Client: The target is a YqcC-like domain-containing protein from Vibrionales: MTAATLFVLLQQLEDELRQSGVWQTAAPAEHALQSTQPFALDTLEPHEWLQWIFLPRMQQMIEQQMTLPSGFLLSPYFEEVWKEREEFAAVMLVLNRIDKVCQ

The starting nanobody, numbered sequentially along its chain, is: EVQLLESGGGEVQPGGSLRLSCAASGFTFGRYDMSWYRQAPGKQREWVSHIDLVGFPKYAESVKGRFTISRDNAKNTLYLQMSSLRAEDTAVYYCARSSKGSRKRSLVWGQGTLVTVKP

The two are predicted to dock like this:
Amino acid sequence: MTAATLFVLLQQLEDELRQSGVWQTAAPAEHALQSTQPFALDTLEPHEWLQWIFLPRMQQMIEQQMTLPSGFLLSPYFEEVWKEREEFAAVMLVLNRIDKVCQ
Amino acid sequence: EVQLLESGGGEVQPGGSLRLSCAASGFTFGRYDMSWYRQAPGKQREWVSHIDLVGFPKYAESVKGRFTISRDNAKNTLYLQMSSLRAEDTAVYYCARSSKGSRKRSLVWGQGTLVTVKP
């Protein structure tokens, strides 16, 4: 996996979140971002975790040339919570590609 | 069957360091957030640290700056690097797997490893 490949996929993820109509302009409350629940499921919607937790963190790691995480799987969670939400189909394709590249 | 097996505990002097490991099996490790908890004699089990599936850590205030949580998904192993240890860190340390994606939190626990910081 390369940082350049992941960088492109993260940009695609943002683009697809915007096209799905869920991109927010105001951040969630600070306490919501401090959740220790998986995917912050107690305080954030699935798309909010992607926009406000996942994307900023991954982009920061790339920018700071940090060791990128590997061996994680995002898709099982999002497949379940979005199983009847066809508007997220394009987002799901990008998430599957991120999982594959970050193996 | 889901198993979490902690190791690396022992006796150490104040100011010393230890590295705990938790070997995981029976589930897809990279799908889950992982945590460390500890239980001192006569006290309730308390949260120490959490690491999400992509490696972002969080820490209890009492250990921030002294402990480092990490994970190696290729080895199915969770780690806790402890430094600047104090008498108050004496406890049985437990590895825990968070529940996947549901509102009902259900932790899976290991058997624990004892850390003793001797005066």
């Amino acid at each position: 996996m390369t940082a350049a490949t992941l960088f492109v996929l993260l940009q695609q993820l943002e683009d697809e979140l915007r096209q799905s109509g869920v991109w927010q302009t105001a951040a969630p409350a600070e306490h919501a971002l401090q959740s220790t629940q998986p995917f912050a499921l107690d305080t954030l919607e699935p798309h909010e975790w992607l926009q406000w937790i996942f994307l900023p963190r991954m982009q920061q790691m790339i920018e700071q040339q940090m060791t990128l995480p590997s061996g994680f799987l995002l898709s099982p969670y999002f497949e379940e919570v979005w199983k009847e939400r066809e508007e997220f189909a394009a987002v799901m394709l990008v998430l599957n590609r991120i999982d594959k590249v970050c193996q | 069957e889901v198993q979490l097996l902690e190791s690396g505990g022992g006796e150490v002097q104040p100011g010393g360091s230890l590295r705990l490991s938790c070997a995981a099996s029976g589930f897809t490790f990279g799908r889950y957030d992982m945590s460390w908890y500890r239980q001192a004699p006569g006290k309730q089990r308390e949260w120490v640290s959490h690491i999400d599936l992509v490696g972002f850590p969080k820490y209890a205030e009492s250990v921030k700056g002294r402990f480092t949580i990490s994970r190696d998904n290729a080895k199915n192993t969770l780690y806790l690097q402890m430094s600047s240890l104090r008498a108050e860190d004496t406890a049985v340390y437990y590895c825990a797997r968070s529940s996947k994606g549901s509102r009902k939190r259900s932790l899976v626990w290991g058997q624990g490893t004892l850390v003793t910081v001797k005066p």

Consultant: All structures and binding effects here are computed predictions, not laboratory measurements.

Client: What does R31Y+R105S do in round one?

Consultant: Binder Arg31 in CDR1 rests on target Leu73 and Pro76, and Arg105 in CDR3 on target Gln37. The modelled interaction gets weaker. Tyr31 keeps Pro76 and hydrogen-bonds to the target's Tyr77 backbone, while Ser105 bonds to Gln37. These bonds may not repay the lost packing.

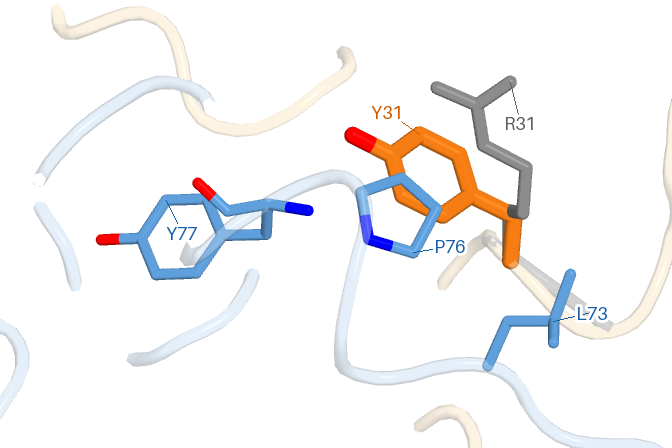
R31Y near Leu73, Pro76 and Tyr77, with the old side chain gray, the new one orange and target residues blue. Only one of the repeated predictions is pictured each time, with dashes for its possible hydrogen bonds; the description keeps to bonds found in a majority of the models.

Client: What about G30Y+F56I+S99M?

Consultant: Binder Gly30 shares a backbone hydrogen bond with target Leu73, Phe56 in CDR2 lies against target Arg57, and Ser99 in CDR3 grazes target Pro38. The modelled interface deteriorates sharply. No reliable pose emerges, so the cause is unclear, though tyrosine might crowd the backbone pairing.

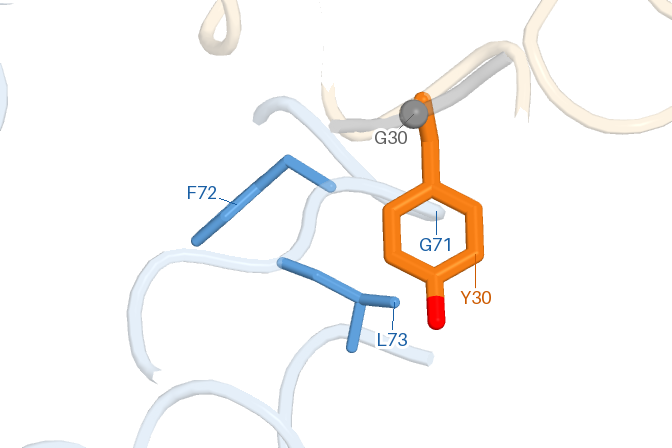
G30Y overlaid on the earlier pose, beside target Gly71, Phe72 and Leu73.

Client: And H50T+F56E?

Consultant: In CDR2, His50 contacts target Thr36, and Phe56 target Arg57. The pair is predicted to be strongly deleterious, leaving the binder's placement uncertain. Glutamate could complement arginine's charge, but it sacrifices a ring that may suit arginine's flat end.

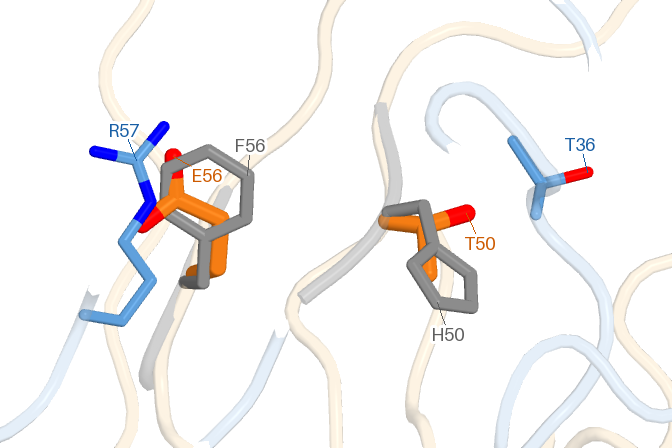
H50T+F56E overlaid on the earlier pose, with target Thr36 and Arg57.

Client: How does G101S+R105A fare?

Consultant: In CDR3, Gly101 brushes target Pro38, Leu41 and Tyr77, while Arg105 leans on target Gln37. The modelled interaction gets stronger, making this the current lead. Ser101 has no stable contact and Ala105 only skims Gln37, so contacts don't explain the gain.

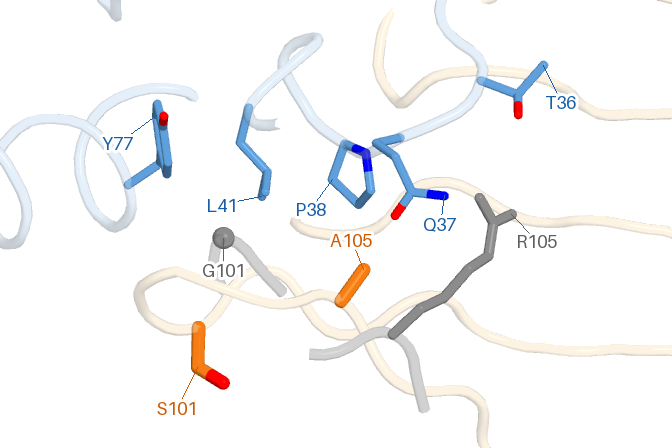
G101S+R105A with target Gln37, Pro38, Leu41 and Tyr77.

Client: What happens with S98W?

Consultant: Ser98 in CDR3 sits against target Pro38. The mutation is predicted to boost binding and joins the current lead. Trp98 covers both Gln37 and Pro38 on the target, so its broad ring probably buries more surface.

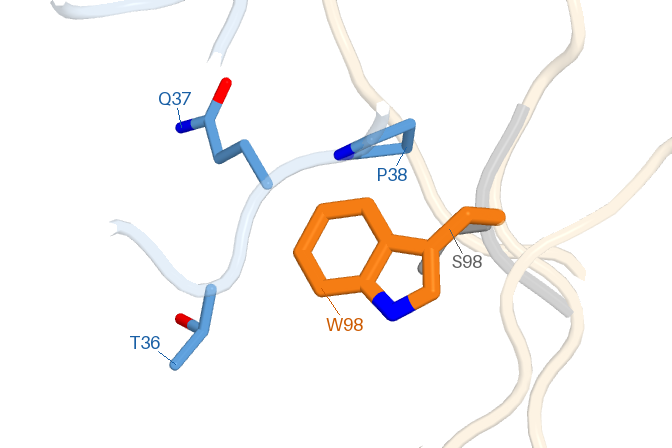
S98W beside target Thr36, Gln37 and Pro38.

Client: What comes of R31E+W98S+A105R?

Consultant: Binder Arg31 contacts target Leu73 and Pro76, Trp98 covers Gln37 and Pro38, and Ala105 grazes those two and Leu41. The modelled interface improves, and this becomes the current lead, with positions 98 and 105 back to their starting residues.

Glu31 keeps arginine's partners, Ser98 retains only Pro38, and Arg105 skims target Gln37, Leu41 and Asp42. Binder His50 loosens from target Thr36. The charge reversal at 31 may help, but no variant isolates it.

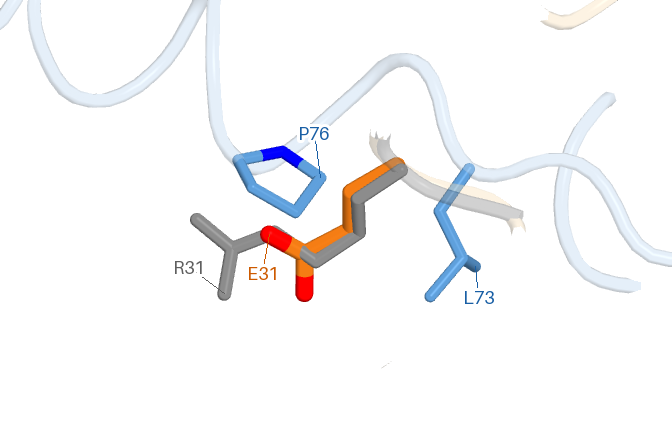
R31E against target Leu73 and Pro76.

Client: Round seven is H50A+D52K+S98T. How does it compare?

Consultant: Binder His50 now only brushes target Thr36, Asp52 in CDR2 has no consistent partner, and Ser98 meets target Pro38. The variant scores far below the current lead, with no dependable pose. Reversing the charge at 52 might disturb CDR2, though any of the three could be responsible.

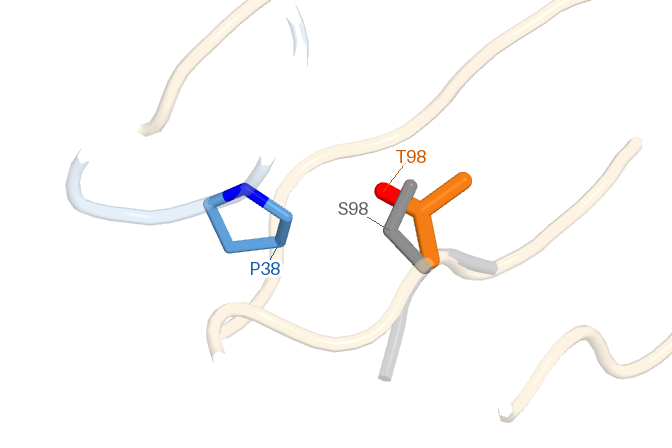
S98T overlaid on the earlier pose, next to target Pro38.

Client: And S99T+R105K?

Consultant: Both binder residues make glancing contacts, Ser99 with target Pro38 and Leu41, and Arg105 with Gln37, Leu41 and Asp42. The pair is predicted to diminish binding. Thr99 touches the same residues, while Lys105 holds no steady contact, so arginine's light touches may count.

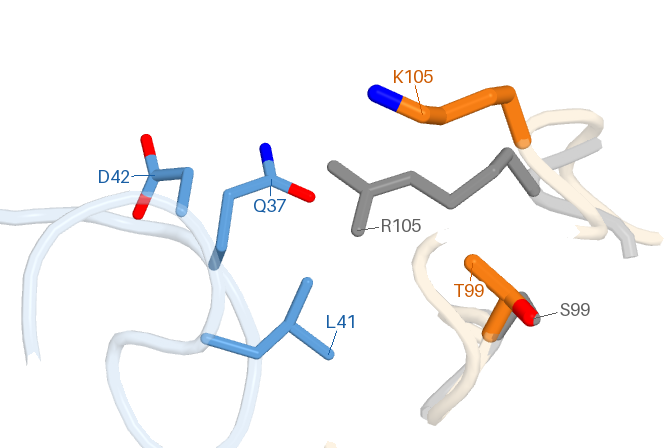
S99T+R105K near target Gln37, Leu41 and Asp42.

Client: What does S99R do alone?

Consultant: It replaces that same serine beside target Pro38 and Leu41, and the modelled interaction gets weaker. Arg99 hydrogen-bonds to target Gln37 and presses on Pro38, but binder Lys100 leaves target Phe39 and Tyr77. The neighbour's loss seems to outweigh the local gain.

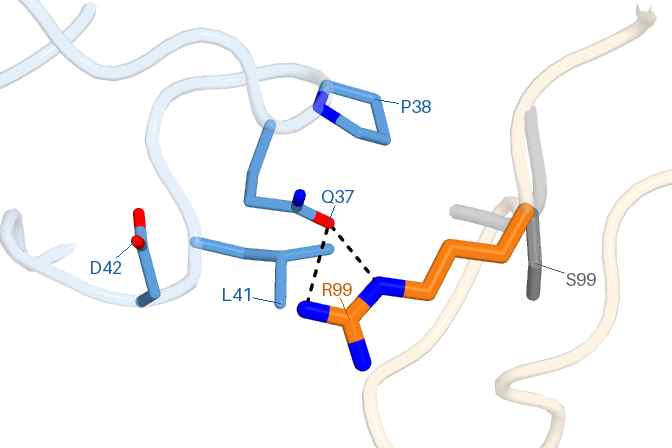
S99R with target Gln37, Pro38, Leu41 and Asp42.

Client: How about L53M?

Consultant: Leu53 in CDR2 nestles among target Phe39, Trp49, Phe72 and Leu74. The modelled interface deteriorates greatly. Met53 keeps only the two phenylalanines, while binder Val54 loses target Phe54 and binder Lys100 loses target Tyr77. Methionine is also hydrophobic, so this pocket probably favors leucine's branched shape.

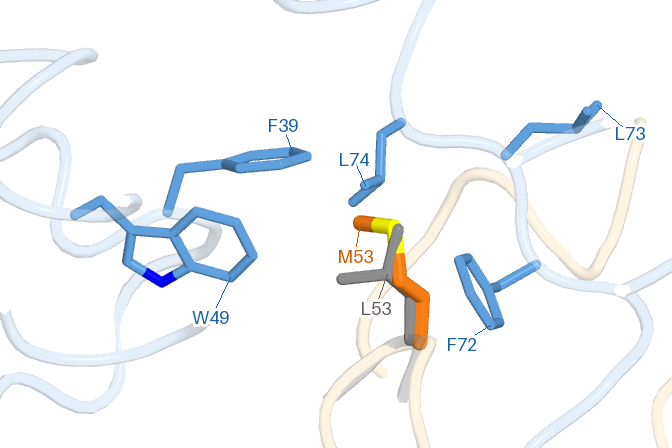
L53M among target Phe39, Trp49, Phe72 and Leu74.

Client: What follows from T28W+D52W+K58H?

Consultant: Thr28 in CDR1 grazes target Leu73, binder Asp52 lacks a steady contact, and Lys58 in CDR2 hydrogen-bonds to the target backbone at Gln34 and Ser35. The combination is predicted to be highly deleterious. It has no trustworthy pose. Histidine may be too short for those bonds, or a tryptophan too bulky.

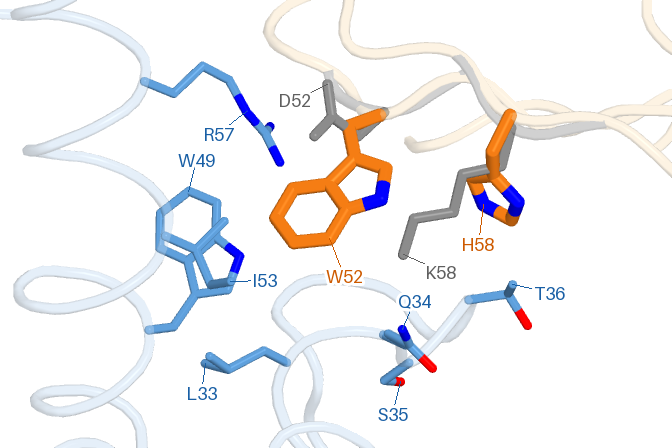
D52W+K58H overlaid on the earlier pose, near target Gln34, Ser35, Trp49 and Arg57.

Client: And K100F?

Consultant: Lys100 in CDR3 lies along target Phe39 and Tyr77. This variant scores below the current lead. Phe100 keeps both partners and adds target Pro76, so lost contacts aren't the explanation. Lysine's charge or flexibility may matter.

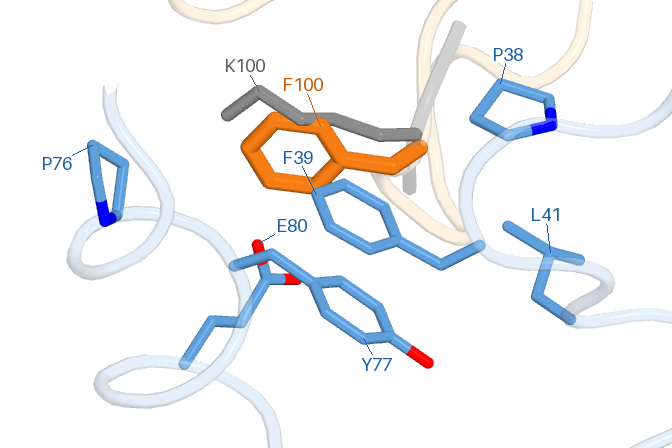
K100F beside target Phe39, Pro76, Tyr77 and Glu80.

Client: What is the effect of V54F+K58Y?

Consultant: Val54 in CDR2 fits against target Phe54, Pro69 and Phe72, while binder Lys58 bonds to the target's Gln34 and Ser35 backbone. The modelled interaction gets much weaker. The new phenylalanine keeps valine's partners and adds target Trp49, which binder Leu53 loses. Tyr58 trades the backbone bonds for contact with target Thr36 and a hydrogen bond to Arg57. Either that trade or pocket crowding could be the cause.

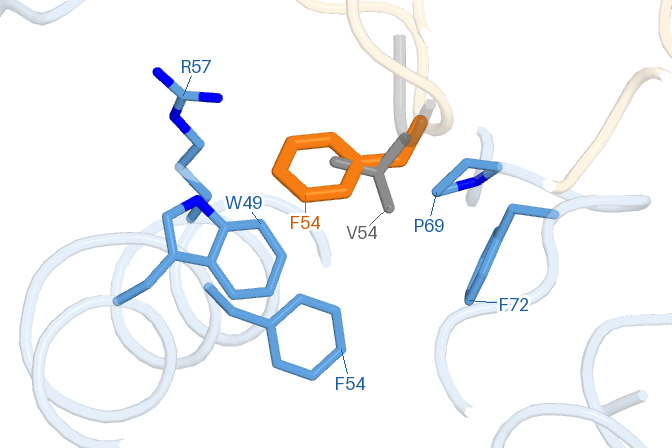
V54F among target Trp49, Phe54, Pro69 and Phe72.

Client: Where does F56S+K100L+R105A land?

Consultant: Binder Phe56 rests on target Arg57, Lys100 on Phe39 and Tyr77, and Arg105 lightly on Gln37, Leu41 and Asp42. It scores far below the current lead. Ser56 hydrogen-bonds to Arg57, Leu100 keeps only Phe39, and Ala105 skims Gln37. Binder His50 regains target Thr36, but that probably cannot offset the lost aromatic contacts.

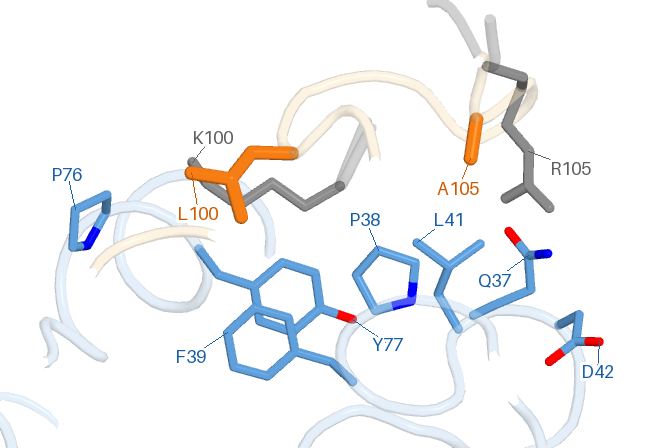
K100L+R105A with target Gln37, Phe39, Leu41 and Tyr77.

Client: What about R105V?

Consultant: Binder Arg105 just reaches target Gln37, Leu41 and Asp42. Replacing it is predicted to diminish binding. Val105 settles on Gln37 and binder His50 on target Thr36, but Lys100 loses both aromatic partners, and binder Lys58 nears the like-charged target Arg57. The cost appears to arise away from the mutation.

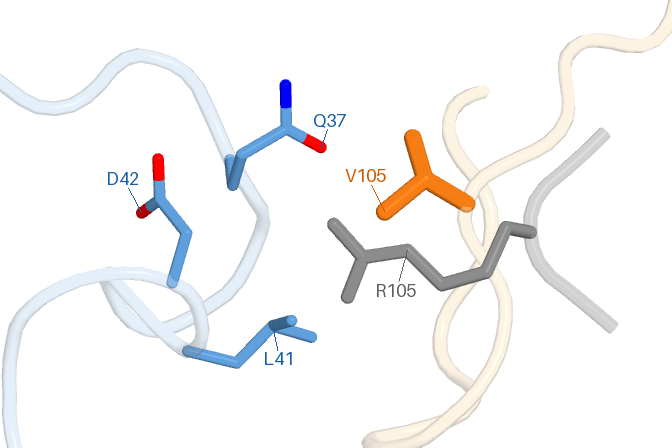
R105V near target Gln37, Leu41 and Asp42.

Client: And K58T+K100L+R105A?

Consultant: Binder Lys58 holds the target backbone at Gln34 and Ser35, Lys100 meets Phe39 and Tyr77, and Arg105 brushes Gln37, Leu41 and Asp42. The modelled interface deteriorates markedly. Thr58 and Ala105 have no stable partners, and Leu100 shifts to target Pro38. Binder His50 gains target Thr36 and Val54 gains target Met58, likely too little to replace what the lysines supply.

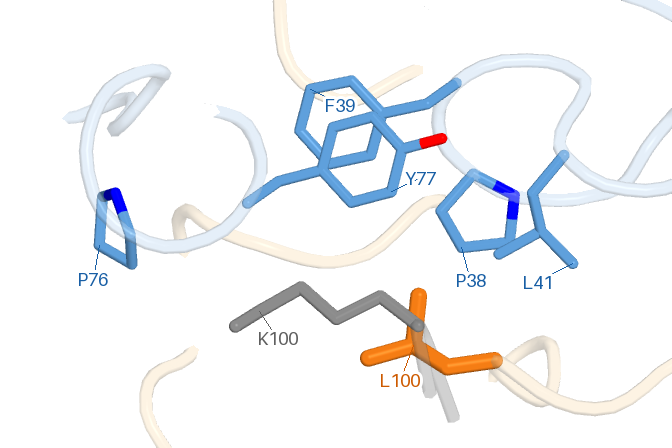
K100L beside target Pro38, Phe39 and Tyr77.

Client: Which design is best overall?

Consultant: The one from round six, which scores far above the start and differs from it by R31E+G101S: EVQLLESGGGEVQPGGSLRLSCAASGFTFGEYDMSWYRQAPGKQREWVSHIDLVGFPKYAESVKGRFTISRDNAKNTLYLQMSSLRAEDTAVYYCARSSKSSRKRSLVWGQGTLVTVKP

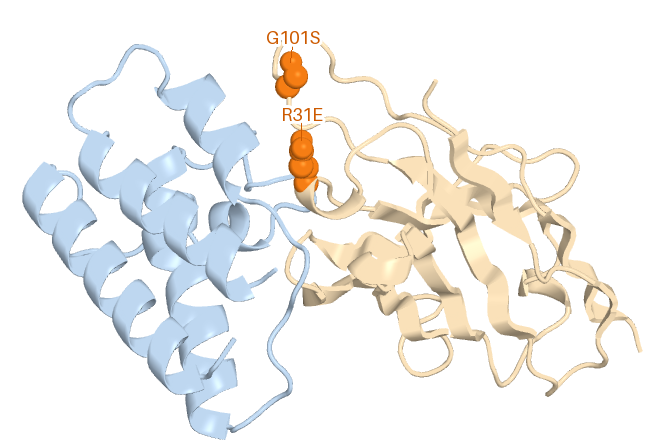
The whole final complex, with the target pale blue, the binder pale orange and side chains that differ from the start as orange spheres.

Client: What does this target want from a binder?

Consultant: The predictions favor branched aliphatic residues in CDR2 facing the target's hydrophobic pocket: Leu53 against Phe39, Trp49, Phe72 and Leu74, and Val54 against Phe54, Pro69 and Phe72. They also favor binder Lys100 along target Phe39 and Tyr77. Combined mutations suggest, less firmly, keeping the binder's Phe56 ring on target Arg57, Lys58 on the Gln34 and Ser35 backbone, and Gly30 paired with Leu73.

Around these, binder Glu31 covers target Leu73 and Pro76, and Asp33 and Ser98 meet Pro38. Tryptophan at 98 is also predicted to be beneficial, in an earlier background. The unvaried framework residues Trp47 and Asn73 contact target Thr36 and the Ser70 backbone, respectively.

The predictions disfavor methionine at 53, phenylalanine at 100, and CDR3 mutations that pull Lys100 away. Every variant that alters CDR2 scores far lower, and added contacts tend not to pay when they displace existing ones.